Mutations in a nanobody directed at a bacterial toxin

Target, a bacterial toxin: MSEFDWNDEKNLFLEKTRGIGFEDVVFHIHNGDVLDVIRHPDKDRYPNQNIIILNVEGYVYLVPYVKEKGTRFLKTIIPSRKATREYLA

Starting nanobody, numbered sequentially along the chain: QVQLAETGGGLVQPGGARTLSCAASESISDFELMGWYRQAPGKPRELVAEILFGGRTNYGDSLKGRFTISRDNAANTVNLQMNNLAPEDTALYYCNAGLEVNYELEQYWGQGTQVTVSS

Modelled complex:
């Protein structure tokens, strides 16, 4: 089992529209750029989601994921001005 | 409510240039990303260009070099400079903006502005 997995079509979409894909996320996780991991605060809509708070070259991205049998399935990559200010200010 | 308004469309001769502008009801510095998509009749909407808060830009396939996206903070607009236009660039061009709200990216769309390149 891979440590991480994701939907390939979503990955291509993110690369094209945001200039960042899940391979970049994995690189930065292994590079020690994780600032925090939180449970998704909306437990009604997202009862099993966690969020990696990731520093990517001075800007913070939110990376929601679910755990599936030892694999972290990455859902999306969200840039966050608010989190950048909160974690890197 | 976030509102986006596109201007600058119209009829253009092949090889011509045009600048599209997108005005936002809120400060453009509040968005995580802003960009331009286009849709020709019978085709899916596709990315043209986007600019992230930090200034990084991304372009649709084969559009880099002809199209340039930029931010004008003084005018509170995001602009798309289009050069060397061809008939295949004929489409309805939409402004898009994304805002992180409660750990989700909410996206907003303008009405679109038509660019028509004569054949």
């Amino acid at each position: 089992m891979s440590e991480f997995d994701w939907n390939d079509e979503k990955n291509l979409f993110l690369e094209k529209t945001r200039g960042i894909g899940f391979e970049d996320v994995v690189f930065h996780i292994h590079n020690g750029d994780v600032l925090d991991v939180i449970r998704h605060p909306d437990k009604d809509r997202y009862p099993n989601q966690n969020i990696i708070i990731l520093n990517v070259e001075g800007y913070v991205y939110l990376v929601p994921y679910v755990k599936e049998k030892g694999t972290r399935f990455l859902k999306t990559i969200i840039p966050s001005r608010k989190a950048t200010r909160e974690y890197l200010a | 409510q976030v509102q986006l308004a596109e201007t600058g469309g119209g009829l253009v001769q092949p090889g011509g240039a045009r600048t599209l502008s997108c005005a936002a009801s809120e400060s453009i510095s509040d968005f995580e990303l802003m960009g331009w998509y286009r849709q020709a009749p019978g085709k899916p909407r596709e990315l043209v260009a986007e600019i992230l808060f930090g200034g990084r830009t991304n372009y649709g396939d084969s559009l880099k070099g002809r199209f340039t996206i930029s931010r004008d903070n003084a005018a509170n607009t995001v602009n798309l400079q289009m050069n060397n236009l061809a008939p295949e660039d004929t489409a309805l061009y939409y402004c898009n903006a994304g805002l992180e709200v409660n750990y989700e990216l909410e996206q907003y769309w303008g009405q679109g502005t038509q660019v028509t390149v004569s054949s």

All structures and effects described here come from comparing computational predictions, and none is measured.

1. Relative to the starting nanobody, the first baseline, L52E makes the predicted interaction weaker. Leu52 in CDR2 only grazes toxin Arg18 and Tyr61, and glutamate does no more, forming no salt bridge with the arginine. Nanobody Leu33 and Asn58 gain contacts, but Glu50 loses its hydrogen bond to the toxin's Arg18 backbone. The cost may come from placing an unpaired charge at the interface.

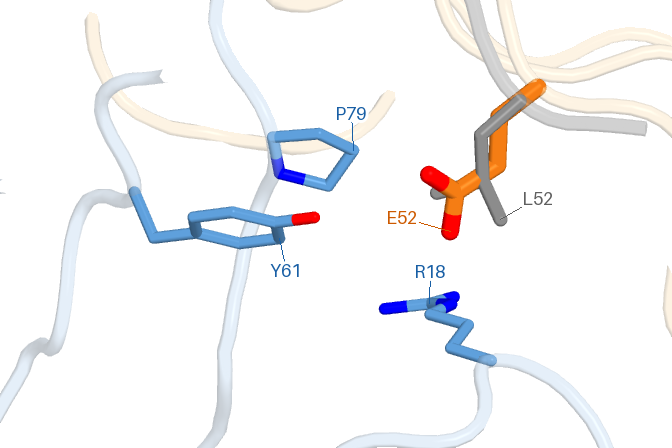
L52E beside toxin Arg18, Tyr61 and Pro79, with the old side chain gray, the new one orange and toxin residues blue. Each close-up shows one of several predicted models, with close polar atoms joined by dashes; only those that persist from model to model count as bonds in the text.

2. With S29Y and E32D in CDR1 and E106R in CDR3, binding is expected to be reduced. The shorter Asp32 retains contact with toxin Pro79 and Arg81 but loses the hydrogen bond to Tyr59 and the packing against Ser80. Nanobody Glu50 also loses its contacts, while positions 29 and 106 remain largely unengaged. Lost reach at 32 is a plausible cause, though it is not isolated.

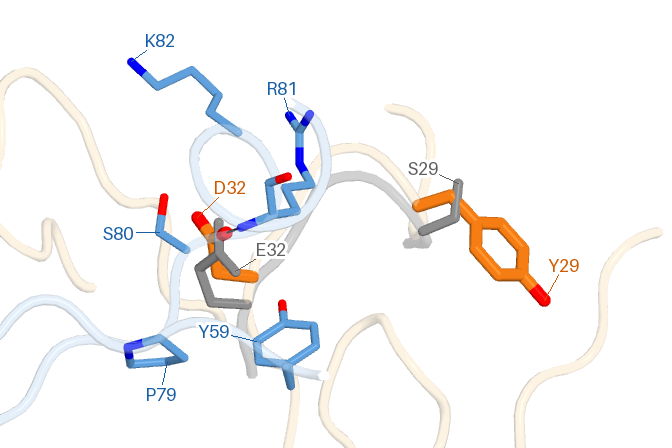
E32D and S29Y near toxin Tyr59, Pro79, Ser80 and Arg81.

3. The mutation modeled here is E50D in CDR2, and it appears to enhance binding. Glu50 rests against toxin Thr17 and hydrogen-bonds to the Arg18 backbone, whereas aspartate, one carbon shorter, only brushes Thr17. These contacts do not explain the gain. The candidate becomes the baseline.

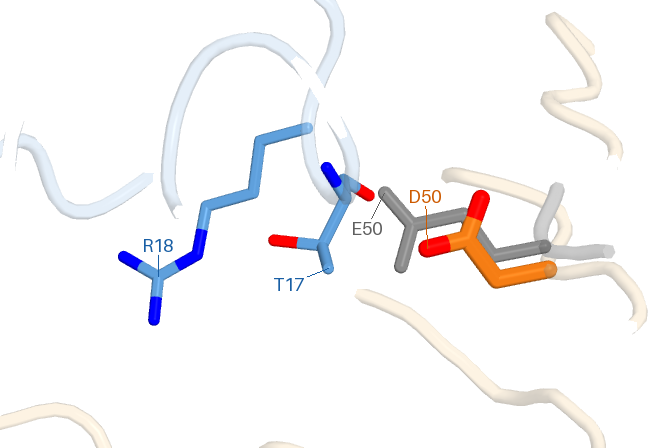
E50D beside toxin Thr17 and Arg18.

4. Relative to the baseline, R56M in CDR2 makes the predicted interaction stronger. Arginine's hydrogen bond to the backbone of toxin Arg18 gives way to methionine packing against Gly19, and nanobody Asp50 settles onto toxin Thr17. A flexible, uncharged side chain may suit the backbone surface that glycine leaves open. R56M is carried forward.

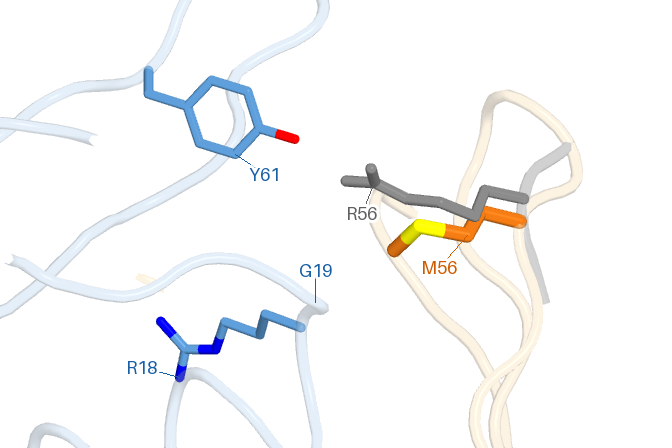
R56M near toxin Arg18, Gly19 and Tyr61.

5. With Y103N in CDR3, binding is expected to be greatly reduced. Tyr103 lies against a nonpolar patch formed by toxin Ile38, Pro41, Ile51 and Leu62. With asparagine, the nanobody has no reliable placement on the toxin, probably because a small polar amide cannot cover that patch.

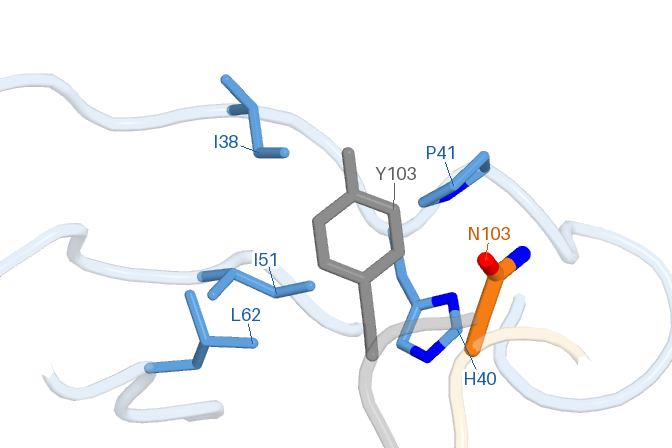
Y103N laid onto the earlier pose, near toxin Ile38, Pro41, Ile51 and Leu62.

6. This candidate models D50H and N58K in CDR2 with E100G in CDR3, and it appears to impair binding severely. In the baseline, Asp50 touches toxin Thr17, and Asn58 engages toxin Lys16 and Thr17. Nanobody Glu100 lies against toxin Leu62, Ile78 and Ser80, with a hydrogen bond to Ser80 and a salt bridge to Lys82. Glycine cannot supply those side-chain contacts, but the variant's pose is uncertain and the three effects cannot be separated.

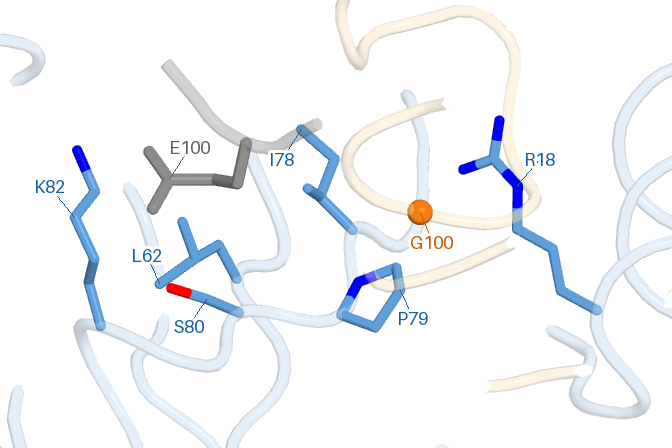
E100G laid onto the earlier pose, near toxin Leu62, Ile78, Ser80 and Lys82.

7. Relative to the baseline, F53E in CDR2 with L99K and E104V in CDR3 makes the predicted interaction stronger. Glu53 keeps phenylalanine's packing against toxin Tyr59 and Arg81, adding a hydrogen bond to the first and a salt bridge to the second. Val104 still touches toxin Tyr46 but gives up a hydrogen bond to it and a salt bridge to Arg45. Position 99 makes no lasting contact either way, and nanobody Asp30, Glu32 and Glu100 each lose a polar interaction. The new bonds at 53 may outweigh these losses, though the gain belongs to the set. All three mutations enter the baseline.

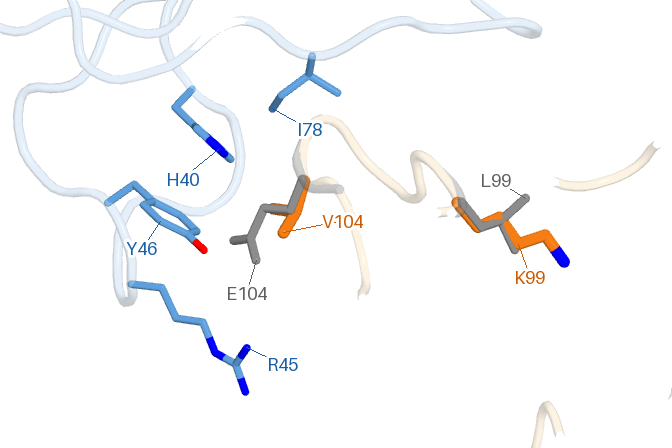
E104V and L99K with toxin His40, Arg45, Tyr46 and Ile78.

8. With L52W, E100F and Y103L applied, predicted binding drops sharply. The mutations replace the leucine that now rests on toxin Arg18, the glutamate bonded to toxin Ser80 and the tyrosine on the nonpolar patch. No dependable pose emerges, so crowding by the two new rings and loss of the old contacts both remain possible causes.

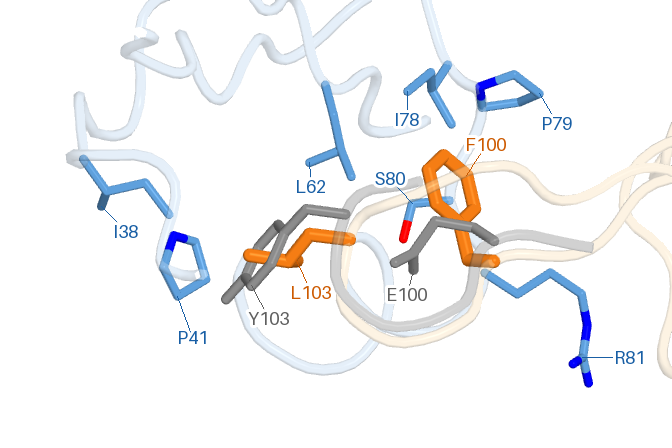
E100F and Y103L laid onto the earlier pose, near toxin Ile38, Leu62, Ile78 and Ser80.

9. The mutation modeled here is M56W, and it appears to impair binding. Met56 lies against toxin Gly19, whereas tryptophan finds no stable contact. Its rigid ring may be unable to settle where a slender chain fits.

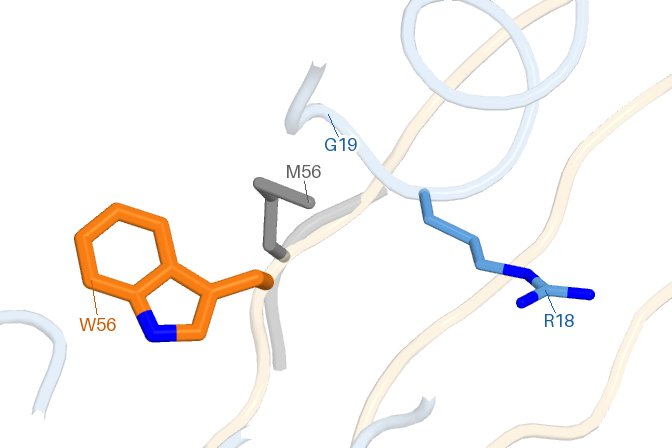
M56W beside toxin Arg18 and Gly19.

10. Relative to the baseline, Y103L alone makes the predicted interaction much weaker. Leucine still meets toxin Pro41, Ile51 and Leu62 but no longer reaches Ile38. Nonpolar character thus seems insufficient without tyrosine's length and broad face.

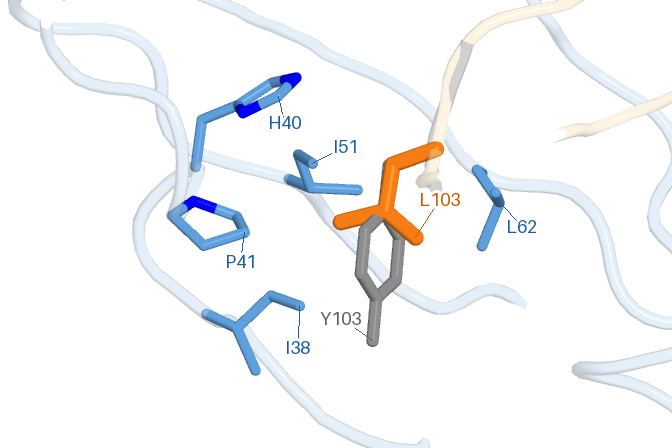
Y103L near toxin Ile38, Pro41, Ile51 and Leu62.

11. With D30Y in CDR1, binding is expected to be maintained. Both aspartate and tyrosine only skim toxin Arg81, which suggests a tolerant position at the rim of the interface. The baseline keeps Asp30.

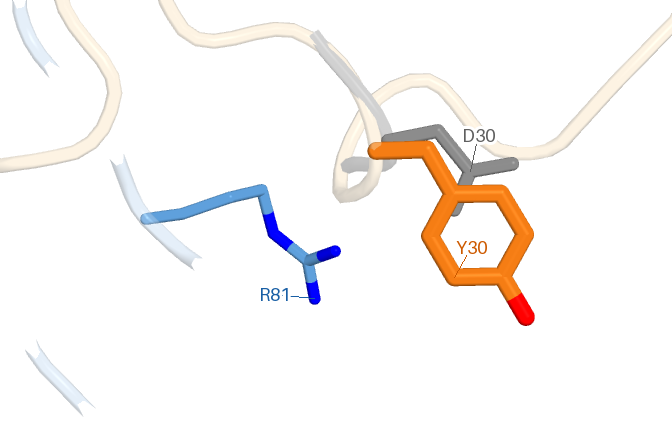
D30Y beside toxin Arg81.

12. This candidate models D50G, which appears to leave binding essentially unaffected. Glycine gives up the packing against toxin Thr17. Elsewhere, nanobody Leu33 gains contact with toxin Pro79, nanobody Glu53 loses its packing against toxin Arg81, and nanobody Asn58 moves its hydrogen bond from the toxin backbone at Thr17 to Lys16. The Asp50 side chain seems dispensable, although the baseline retains it.

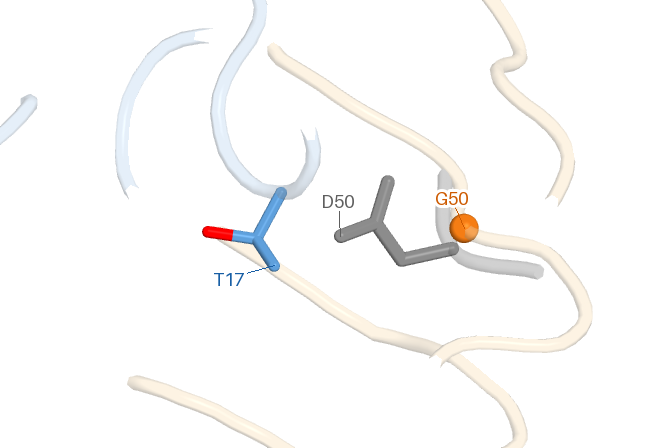
D50G beside toxin Thr17.

13. Relative to the baseline, Y103H makes the predicted interaction much weaker. Like leucine, histidine keeps toxin Pro41, Ile51 and Leu62 and loses Ile38. A smaller, more polar aromatic ring apparently cannot stand in for one that spans the whole patch.

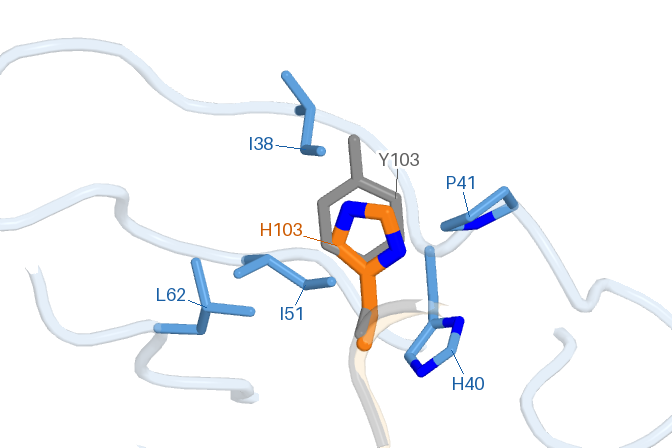
Y103H near toxin Ile38, Pro41, Ile51 and Leu62.

14. With D50E, E53F and M56R, which restore the starting CDR2, binding is expected to be greatly reduced. Phe53 still rests on toxin Tyr59 but loses the hydrogen bond to it, along with the packing and salt bridge to Arg81. Arg56 hydrogen-bonds to the backbone of toxin Gly19 in place of packing there, and Glu50 keeps contact with toxin Thr17. The result supports the three baseline residues as a group.

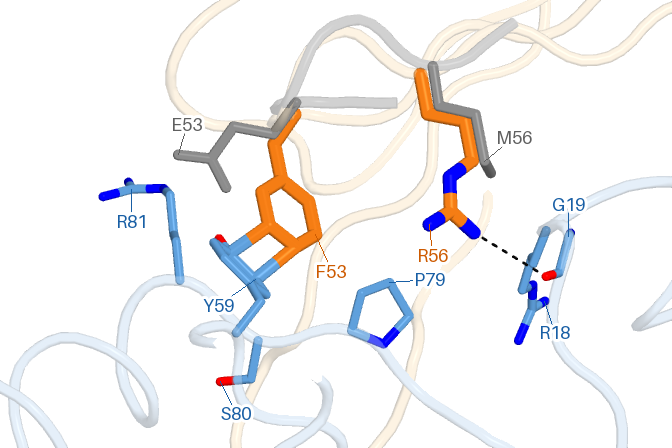
E53F and M56R near toxin Arg18, Gly19, Tyr59 and Arg81.

15. Modeled together, S29Q, E53G and Y103N appear to impair binding severely. In the baseline, the Ser29 backbone hydrogen-bonds to toxin Arg81, Glu53 engages toxin Tyr59 and Arg81, and Tyr103 covers the nonpolar patch. The variant cannot be placed reliably. Y103N alone has the same effect on an earlier baseline, so little can be inferred about the other two mutations.

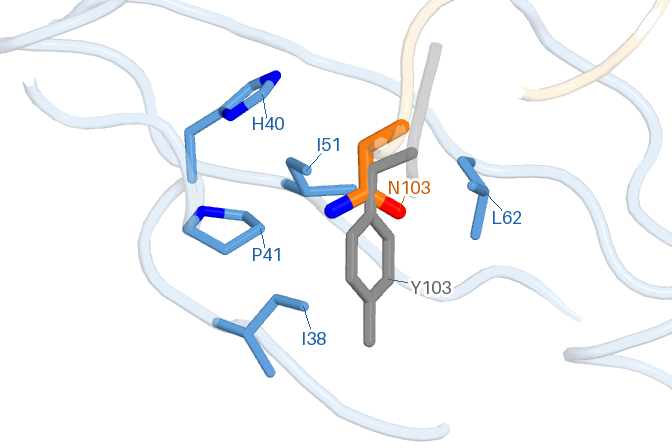
Y103N near toxin Ile38, Pro41, Ile51 and Leu62.

16. Relative to the baseline, L33I in CDR1 makes the predicted interaction neither clearly stronger nor weaker. Leucine rests against toxin Arg18, while isoleucine only brushes Thr17 and Arg18, so close packing here probably contributes little. Leu33 stays.

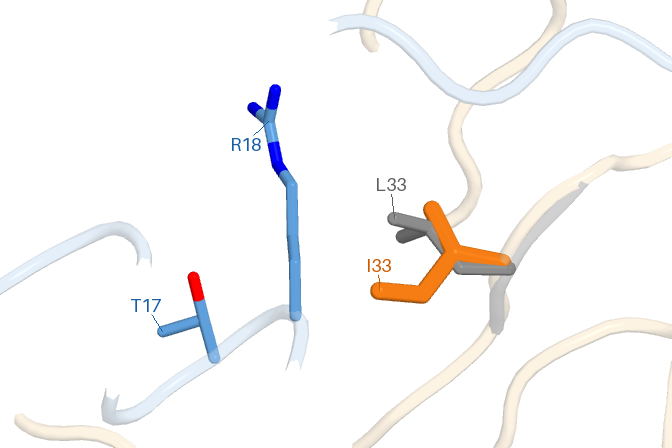
L33I beside toxin Thr17 and Arg18.

17. With D30E applied, binding is expected to be maintained. The longer acid turns a glancing contact with toxin Arg81 into a salt bridge. Such a pair may add little at the rim, where water competes for both charges. The baseline is unchanged.

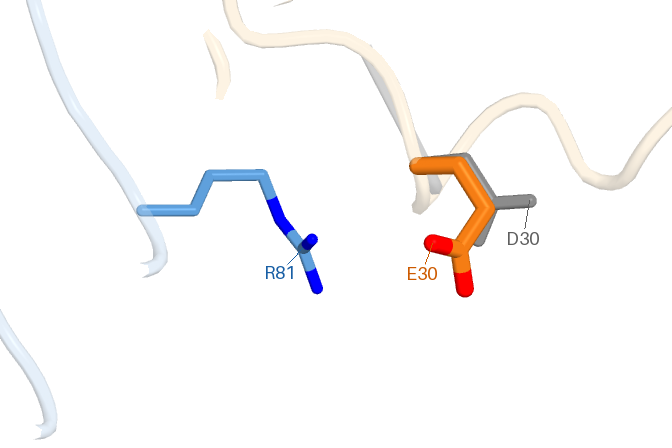
D30E beside toxin Arg81.

The best design is candidate 7, which carries E50D, F53E, R56M, L99K and E104V. It is predicted to bind far better than the starting nanobody, and its interface is modeled with confidence.

Final sequence: QVQLAETGGGLVQPGGARTLSCAASESISDFELMGWYRQAPGKPRELVADILEGGMTNYGDSLKGRFTISRDNAANTVNLQMNNLAPEDTALYYCNAGKEVNYVLEQYWGQGTQVTVSS

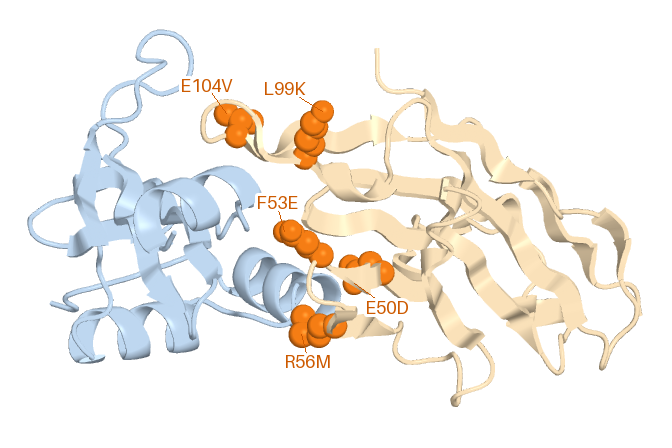
The final complex, with the toxin pale blue, the nanobody pale orange and the side chains that differ from the start as orange spheres.

The predictions favor a binder whose CDR3 covers the toxin's Ile38, Pro41, Ile51 and Leu62 patch with tyrosine at 103. Nearby, nanobody Val104 and Leu105 rest on toxin Tyr46 and Ile78, respectively. Around toxin Tyr59 and the stretch from Ile78 to Arg81, the favored design places glutamates at 32, 53 and 100, long enough both to pack and to form polar bonds. Support for each glutamate comes only from combined mutations.

Facing toxin Thr17 to Gly19, the predictions favor a small residue at 50, either aspartate or glycine, and leucine over glutamate at 52. At 56, flexible, nonpolar methionine is preferred to arginine or tryptophan. Positions 30 and 33 tolerate the substitutions tried. The clearest change to avoid is replacing Tyr103 with a smaller side chain, whether polar, aliphatic or aromatic. Shortening or replacing the three glutamates also warrants caution.